# Mutating a minibinder against an AtuA-like domain

The target is an AtuA-like ferredoxin-fold domain-containing protein from *Adineta steineri*, possibly just one domain of it. The binding site is a surface of strands, with neighbouring loops and a helical edge. The binder is an 86-residue minibinder.

Target sequence: MNFRQLAKGHKFGPTIKVPVDTVILGRSGDKGGNVNLGLFVHEADEYEWFRSYFTRERLQQLIGDDWKKSYFIERVEMPHIYAIHYVVYGILGRGVSSSIILDNLGKGFADYIRSKYIDIPEKFVRRYDGKTYDN

Starting binder: MEVKFENEEELKKKSPEVYDKLRKLLEKILKDDYPDDLELISGVLDIVGNLISSMSSNPEEAEKAIDEIEEALKNNPPREVFKILR

Structure prediction before any mutation:
Amino acid sequence: MNFRQLAKGHKFGPTIKVPVDTVILGRSGDKGGNVNLGLFVHEADEYEWFRSYFTRERLQQLIGDDWKKSYFIERVEMPHIYAIHYVVYGILGRGVSSSIILDNLGKGFADYIRSKYIDIPEKFVRRYDGKTYDN
Amino acid sequence: MEVKFENEEELKKKSPEVYDKLRKLLEKILKDDYPDDLELISGVLDIVGNLISSMSSNPEEAEKAIDEIEEALKNNPPREVFKILR
């Protein structure tokens, strides 16, 4: 067994497969042939996991079969507000009307991504799970 | 911690001057204290996201938007500016 593998698996604790929106908030829009996606979390410890987990490759994986090799992802980290912004270049074609399905994805892209299942550390999921805060 | 563009070289090639303006604006507005106001954070992210996306497709439009935000910031704190420009 490799110590590096054990350390990687335990850095944020055990995970559970749940939708992205369980812990991660987001908004999206379209500009030209591109989608802009802003994702953010509530807490600093969540952000450390989030920035390490939600790479450009991860976003491409979540797009899945809708991904084409001509698309390109720009990723910008904004730690002061616990956010990462992504621009997915070309996914809406050469304009807003190149595909009706892709046009709808541009306006609802955050909901599309946030509905996907990912491995979120259980400790972060439990933070929002079924509990009523006294405030 | 600072704003980090993973594709900095590509953005710079489109317009180095507008890229520098964008980066400086983001650093300025993202240093402000945003309490746990999710609507304000969402609004900031929307405006910042539109600036980043415009930089890629239309740097002149991005520069105009940056200049308007900078002008508004001369007379108002970021919290008020982002409520007005939403």
């Amino acid at each position: 067994m490799n110590f590096r593998q054990l350390a990687k698996g335990h850095k944020f604790g055990p995970t559970i497969k749940v939708p992205v929106d369980t812990v991660i908030l987001g908004r999206s829009g379209d500009k030209g042939g591109n989608v802009n996606l802003g994702l953010f979390v509530h807490e600093a410890d969540e952000y450390e996991w989030f920035r390490s987990y939600f790479t450009r490759e991860r976003l491409q994986q979540l797009i899945g079969d809708d991904w084409k090799k001509s698309y390109f992802i720009e990723r910008v980290e904004m730690p002061h507000i616990y956010a990462i912004h992504y621009v997915v270049y070309g996914i809406l074609g050469r304009g807003v009307s190149s595909s009706i399905i892709l046009d709808n994805l541009g306006k609802g892209f955050a909901d599309y991504i946030r509905s996907k299942y990912i491995d979120i550390p259980e400790k972060f999921v439990r933070r929002y799970d079924g509990k009523t805060y006294d405030n | 911690m600072e704003v980090k563009f993973e594709n900095e070289e590509e953005l710079k090639k489109k317009s180095p001057e507008v890229y520098d303006k964008l980066r400086k604006l983001l650093e300025k507005i993202l240093k402000d204290d945003y309490p746990d106001d999710l609507e304000l954070i969402s609004g900031v992210l929307d405006i910042v996201g539109n600036l980043i996306s415009s930089m890629s497709s239309n740097p002149e439009e991005a520069e105009k938007a940056i200049d308007e935000i900078e002008e508004a910031l001369k007379n108002n704190p970021p919290r008020e500016v982002f409520k007005i420009l939403r």

All structures and binding changes here are computed, not measured. Each variant is compared with the template, the best design so far, and mutations are always in the binder.

## The binder's N-terminal loop and the target's strand edge

Does F5→M improve predicted binding over the template?

Result: No, it declines sharply. In the template's N-terminal loop, F5 rests against target V76. With methionine, the model cannot place the binder reliably. The flexible chain may be a poor substitute for a rigid ring in holding this loop.

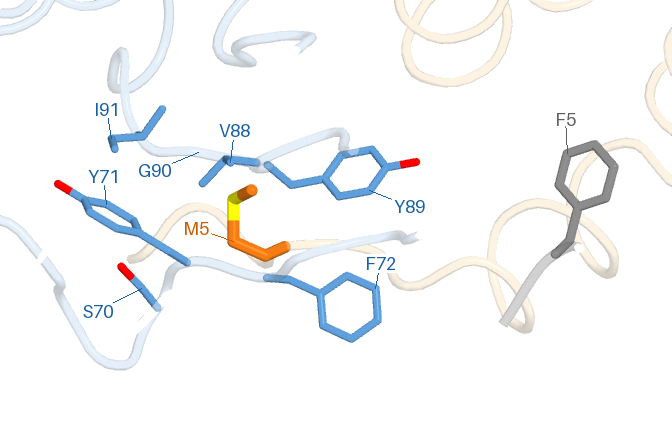
F5→M overlaid on the earlier pose near target F72 and Y89, with the old side chain gray, the new one orange and target residues blue. Throughout, dashed lines are the polar contacts of just the one model drawn; the text counts only contacts that most of the models share.

Is the N7→Q variant expected to bind worse?

Result: No, far better, and it becomes the template. Further along the loop, N7 touches target F72 and E74. Glutamine keeps both, reaches target R56 and hydrogen-bonds to the backbone of target R75. Its extra methylene probably brings the amide within bonding range.

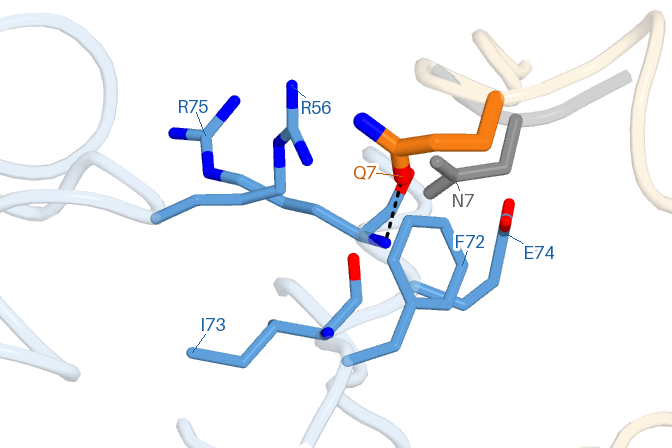
N7→Q with target R56, F72, E74 and R75.

Does V3→Y + S42→Y show enhanced predicted affinity?

Result: No, it is greatly diminished. V3 sits against target M78, whereas tyrosine only grazes target V76 and E77, and binder Q7 loses its new bond to target R75. On helix 3, Y42 gives up serine's hydrogen bond to target R27 but reaches target F40. A disturbed loop is a plausible cause, though neither mutation is tested alone.

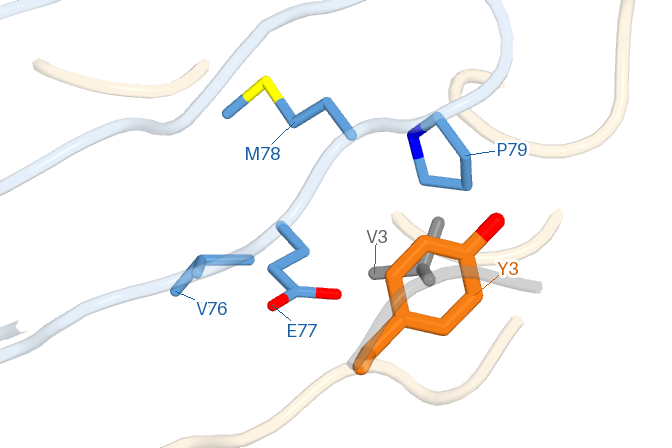
V3→Y with target V76, E77, M78 and P79.

## The helices over the target's strands

Does I52→V improve computed binding?

Result: No, it is on a par. This helix 3 residue stays against target V87 and exchanges target V76 for E74. The position appears to tolerate a slightly smaller hydrophobic side chain.

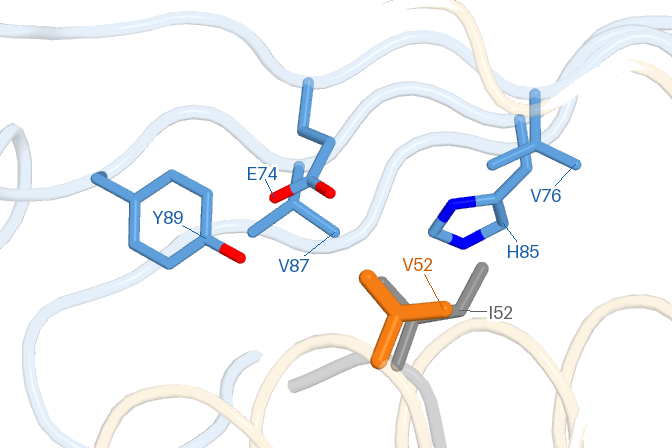
I52→V with target E74, V76 and V87.

Is L30→R + V44→Q + V48→I predicted to bind worse?

Result: Yes, worse. On helix 2, L30 covers target M78, H80 and I81. Arginine retains only H80, though it adds a hydrogen bond there. On helix 3, Q44 barely reaches target I81, valine's partner, while I48 stays on target M78. Polar groups probably suit this greasy patch poorly, but the mutations' effects cannot be separated.

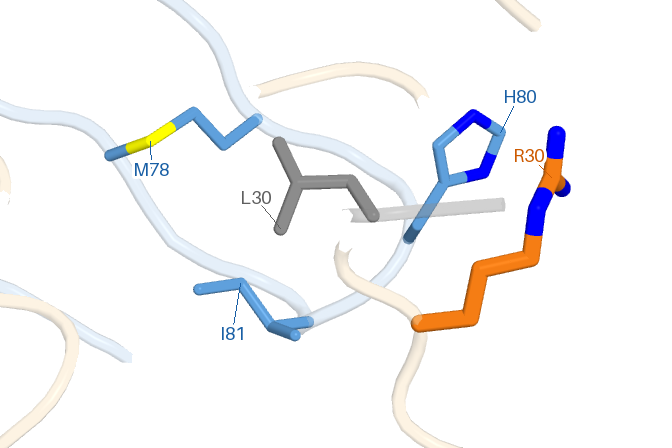
L30→R with target M78, H80 and I81.

## The rim of the interface

Does K4→I + P35→K enhance modelled affinity?

Result: Yes, it is enhanced, and both mutations enter the template. Isoleucine removes a positive charge near target R51 while preserving the backbone hydrogen bond and contact with target E77. In the loop before helix 3, K35 brushes target Y82, where proline has no lasting contact. Relief of repulsion is a likely contributor, although it is not isolated.

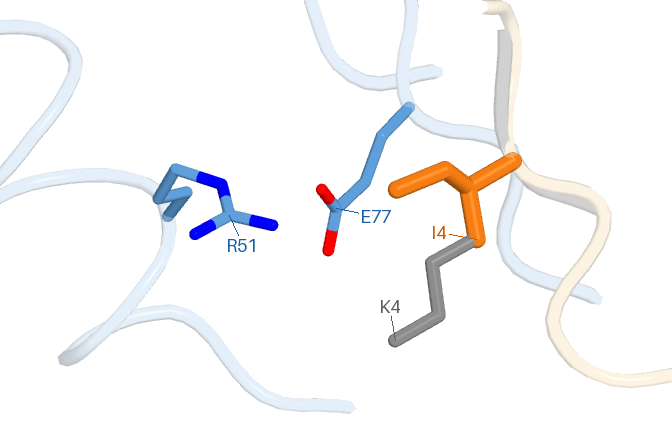
K4→I with target R51 and E77.

Is predicted binding improved by E10→S + D46→H?

Result: No, it declines. On helix 3, D46 forms a salt bridge with target R27. Histidine still touches that arginine but lacks the negative charge to pair with it. Position 10, in helix 1, has little contact either way, so the lost bridge is the likelier cause.

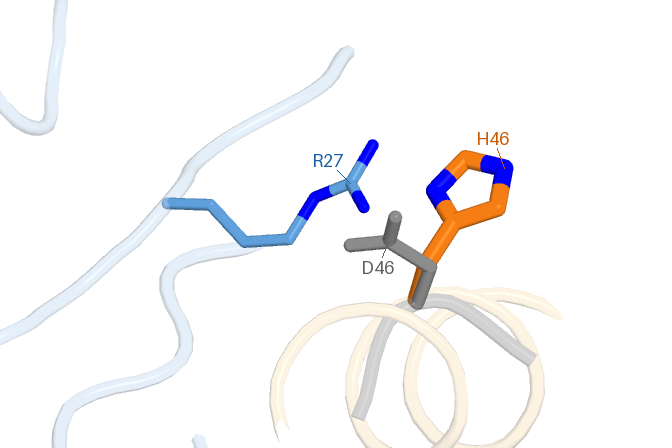
D46→H with target R27.

Is E27→Y expected to bind worse?

Result: Yes, far worse. Binder E27, on helix 2, only skims target H80. Tyrosine makes no stable contact, and binder L30 also loses H80. These modest changes do not explain so large a drop.

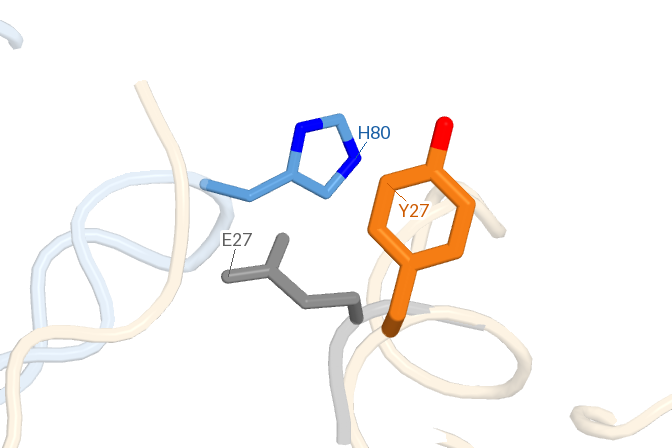
E27→Y with target H80.

Does F5→H + L38→R show enhanced computed affinity?

Result: No, it is greatly diminished. The template has F5 on target V76 and L38, in helix 3, on target H42, but the variant has no trustworthy placement. Both mutations make hydrophobic residues polar. The earlier methionine result suggests that losing F5 could be enough.

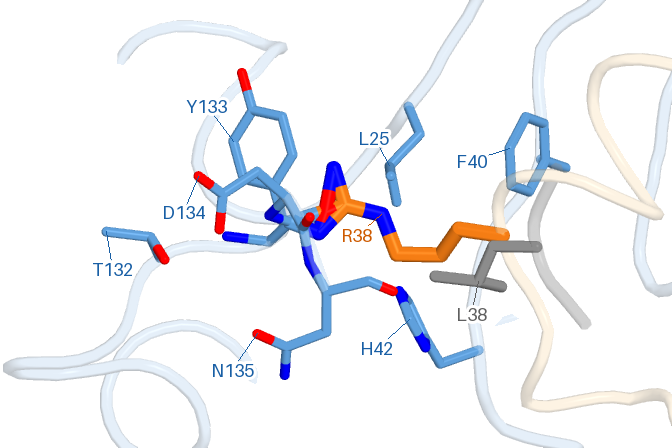
L38→R with target L25, F40 and H42.

Does E27→T improve predicted binding?

Result: No, it declines, though less than with tyrosine. Again, binder positions 27 and 30 lose target H80, and binder L45 also slips off target I81 and A83. Since both a large and a small replacement fare worse, glutamate may help seat helix 2 beside this histidine.

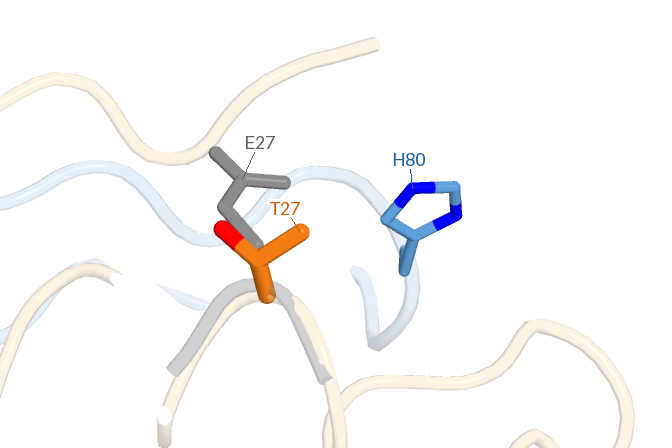
E27→T with target H80.

## The centre of the site and the adjoining loop

Is S42→F + L45→F + I52→L modelled to bind worse?

Result: No, better, and all three helix 3 mutations enter the template. F45 keeps leucine's contacts with target G38, F40 and A83, gives up I81, and spreads onto L39, M78 and H85. The tiny glycine and alanine probably leave room for a ring.

F42 stays against target R27, bonds to it through the backbone and adds target F40. L52 shifts from target V76 and H85 to V87, with a backbone hydrogen bond to Y89. Elsewhere, binder K14 and K35 gain salt bridges to target E74 and E43, respectively, while binder N50 and S56 lose hydrogen bonds. Fuller coverage of the strands may explain the gain, which belongs to the set as a whole.

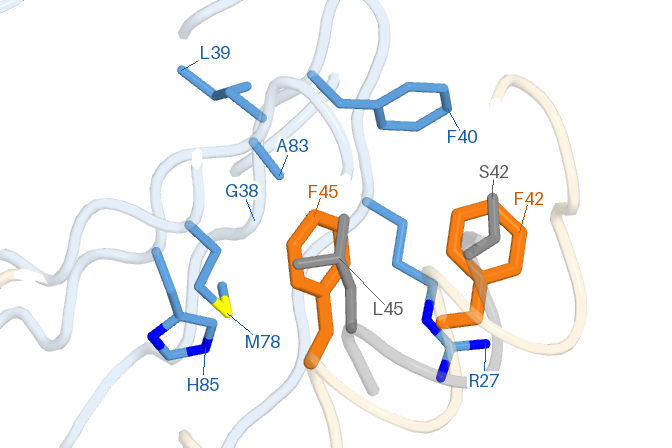
L45→F and S42→F with target R27, G38, F40, M78, A83 and H85.

Does V3→A + F5→L enhance predicted affinity?

Result: No, it is greatly diminished. A3 no longer reaches target M78, and L5 leaves target V76 and merely brushes E77. Binder M1 and I4 lose their backbone hydrogen bonds to target H80 and E77. The smaller side chains seem unable to keep the loop in place.

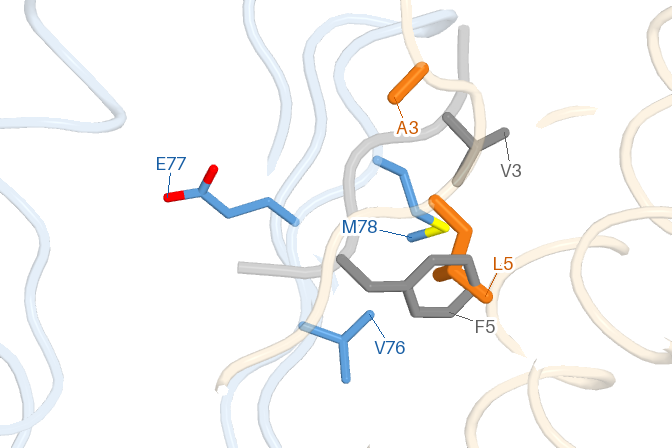
V3→A and F5→L with target V76, E77 and M78, the old binder overlaid on the new pose.

Does F45→A improve modelled binding?

Result: No, it declines sharply. Of the ring's broad footprint, alanine retains only target F40, plus a new backbone hydrogen bond to target H85. Binder M1 and V3 also lose their hold on target M78 to H80. This single mutation points to bulk at position 45 as a main support of the interface.

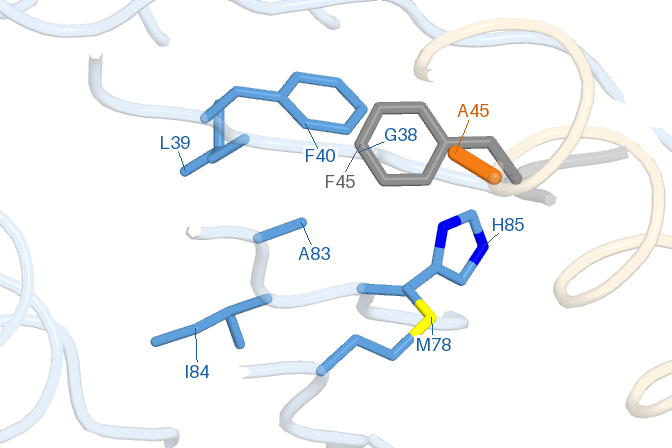
F45→A with target G38, F40, M78, A83 and H85.

Is F45→Y + V48→R predicted to bind worse?

Result: Yes, far worse. In the template, both residues meet target M78 and H85, but the variant yields no dependable complex. Burying a hydroxyl or a long charged chain here would probably be costly, and either could be responsible.

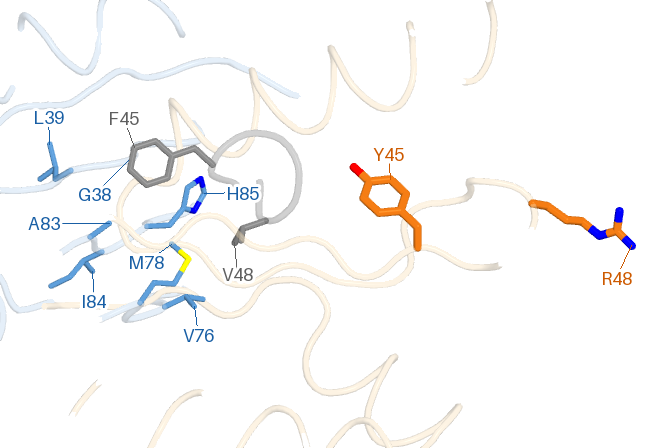
F45→Y and V48→R overlaid on the earlier pose, with target G38, V76, M78, A83 and H85.

## The edges of the site

Does S53→T show enhanced computed affinity?

Result: No, it is comparable, so the template stays. Late in helix 3, serine touches target K31, whereas threonine meets target V87 and Y89. Binder K14 loses its hydrogen bond to Y89, and the changes may roughly cancel.

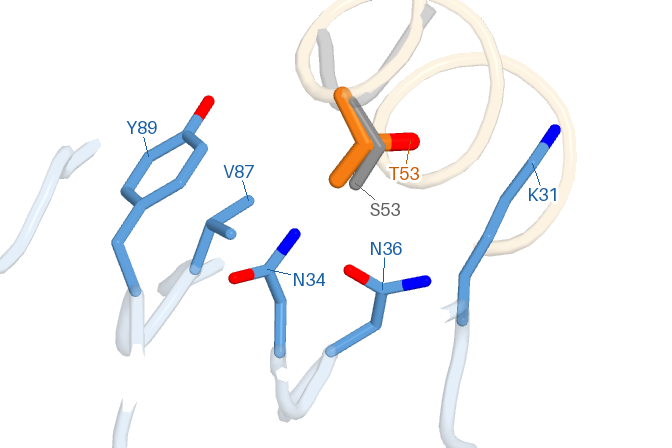
S53→T with target K31, V87 and Y89.

Does E2→D + K35→M improve predicted binding?

Result: No, it is on a par, and neither mutation is kept. Either acid at position 2 only skims target E77, P79 and H80. M35 stays on target Y82 and trades the salt bridge with target E43 for contact with I81. That bridge appears replaceable.

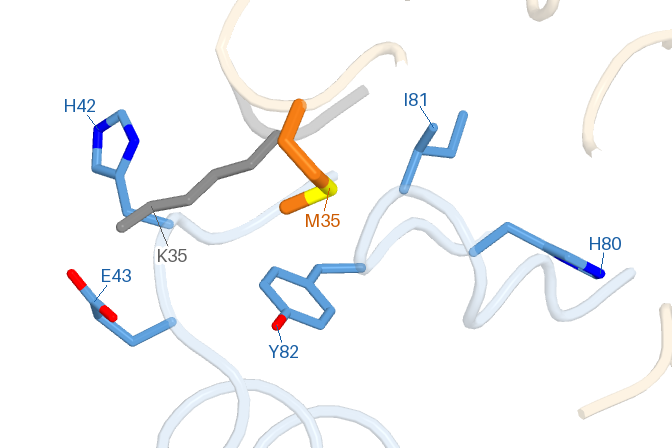
K35→M with target E43, I81 and Y82.

## What this target wants from a binder

The best design carries K4→I + N7→Q + P35→K + S42→F + L45→F + I52→L. It is predicted to bind far better than the start, with a confidently modelled interface.

Final binder: MEVIFEQEEELKKKSPEVYDKLRKLLEKILKDDYKDDLELIFGVFDIVGNLLSSMSSNPEEAEKAIDEIEEALKNNPPREVFKILR

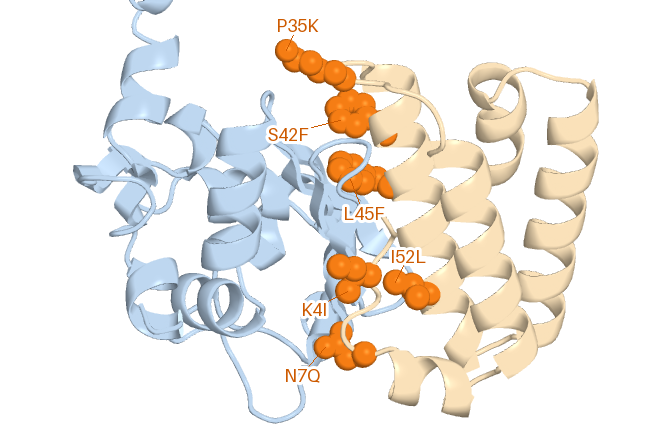
The final complex, with the target pale blue, the binder pale orange and side chains that differ from the start as orange spheres.

The predictions favor a hydrophobic centre. Binder F45 supplies a large ring over target G38, F40 and A83, while nonpolar L30, V44 and V48 cover the patch around target M78 and I81. F42 and L52 flank this centre, though their individual contributions are unknown.

They also favor an N-terminal loop paired with the target's strand edge. Binder V3 and F5 rest on target M78 and V76, Q7 reaches the backbone of target R75, and uncharged I4 avoids repelling target R51. At the rim, they favor acidic binder residues: D46 against target R27, and E27 beside target H80.

Binder positions 2, 35, 52 and 53 tolerate some change in the model. The changes to avoid, on these predictions, are replacing F5 or E27, shrinking F45, removing the charge of D46, and putting polar or charged groups into the hydrophobic centre.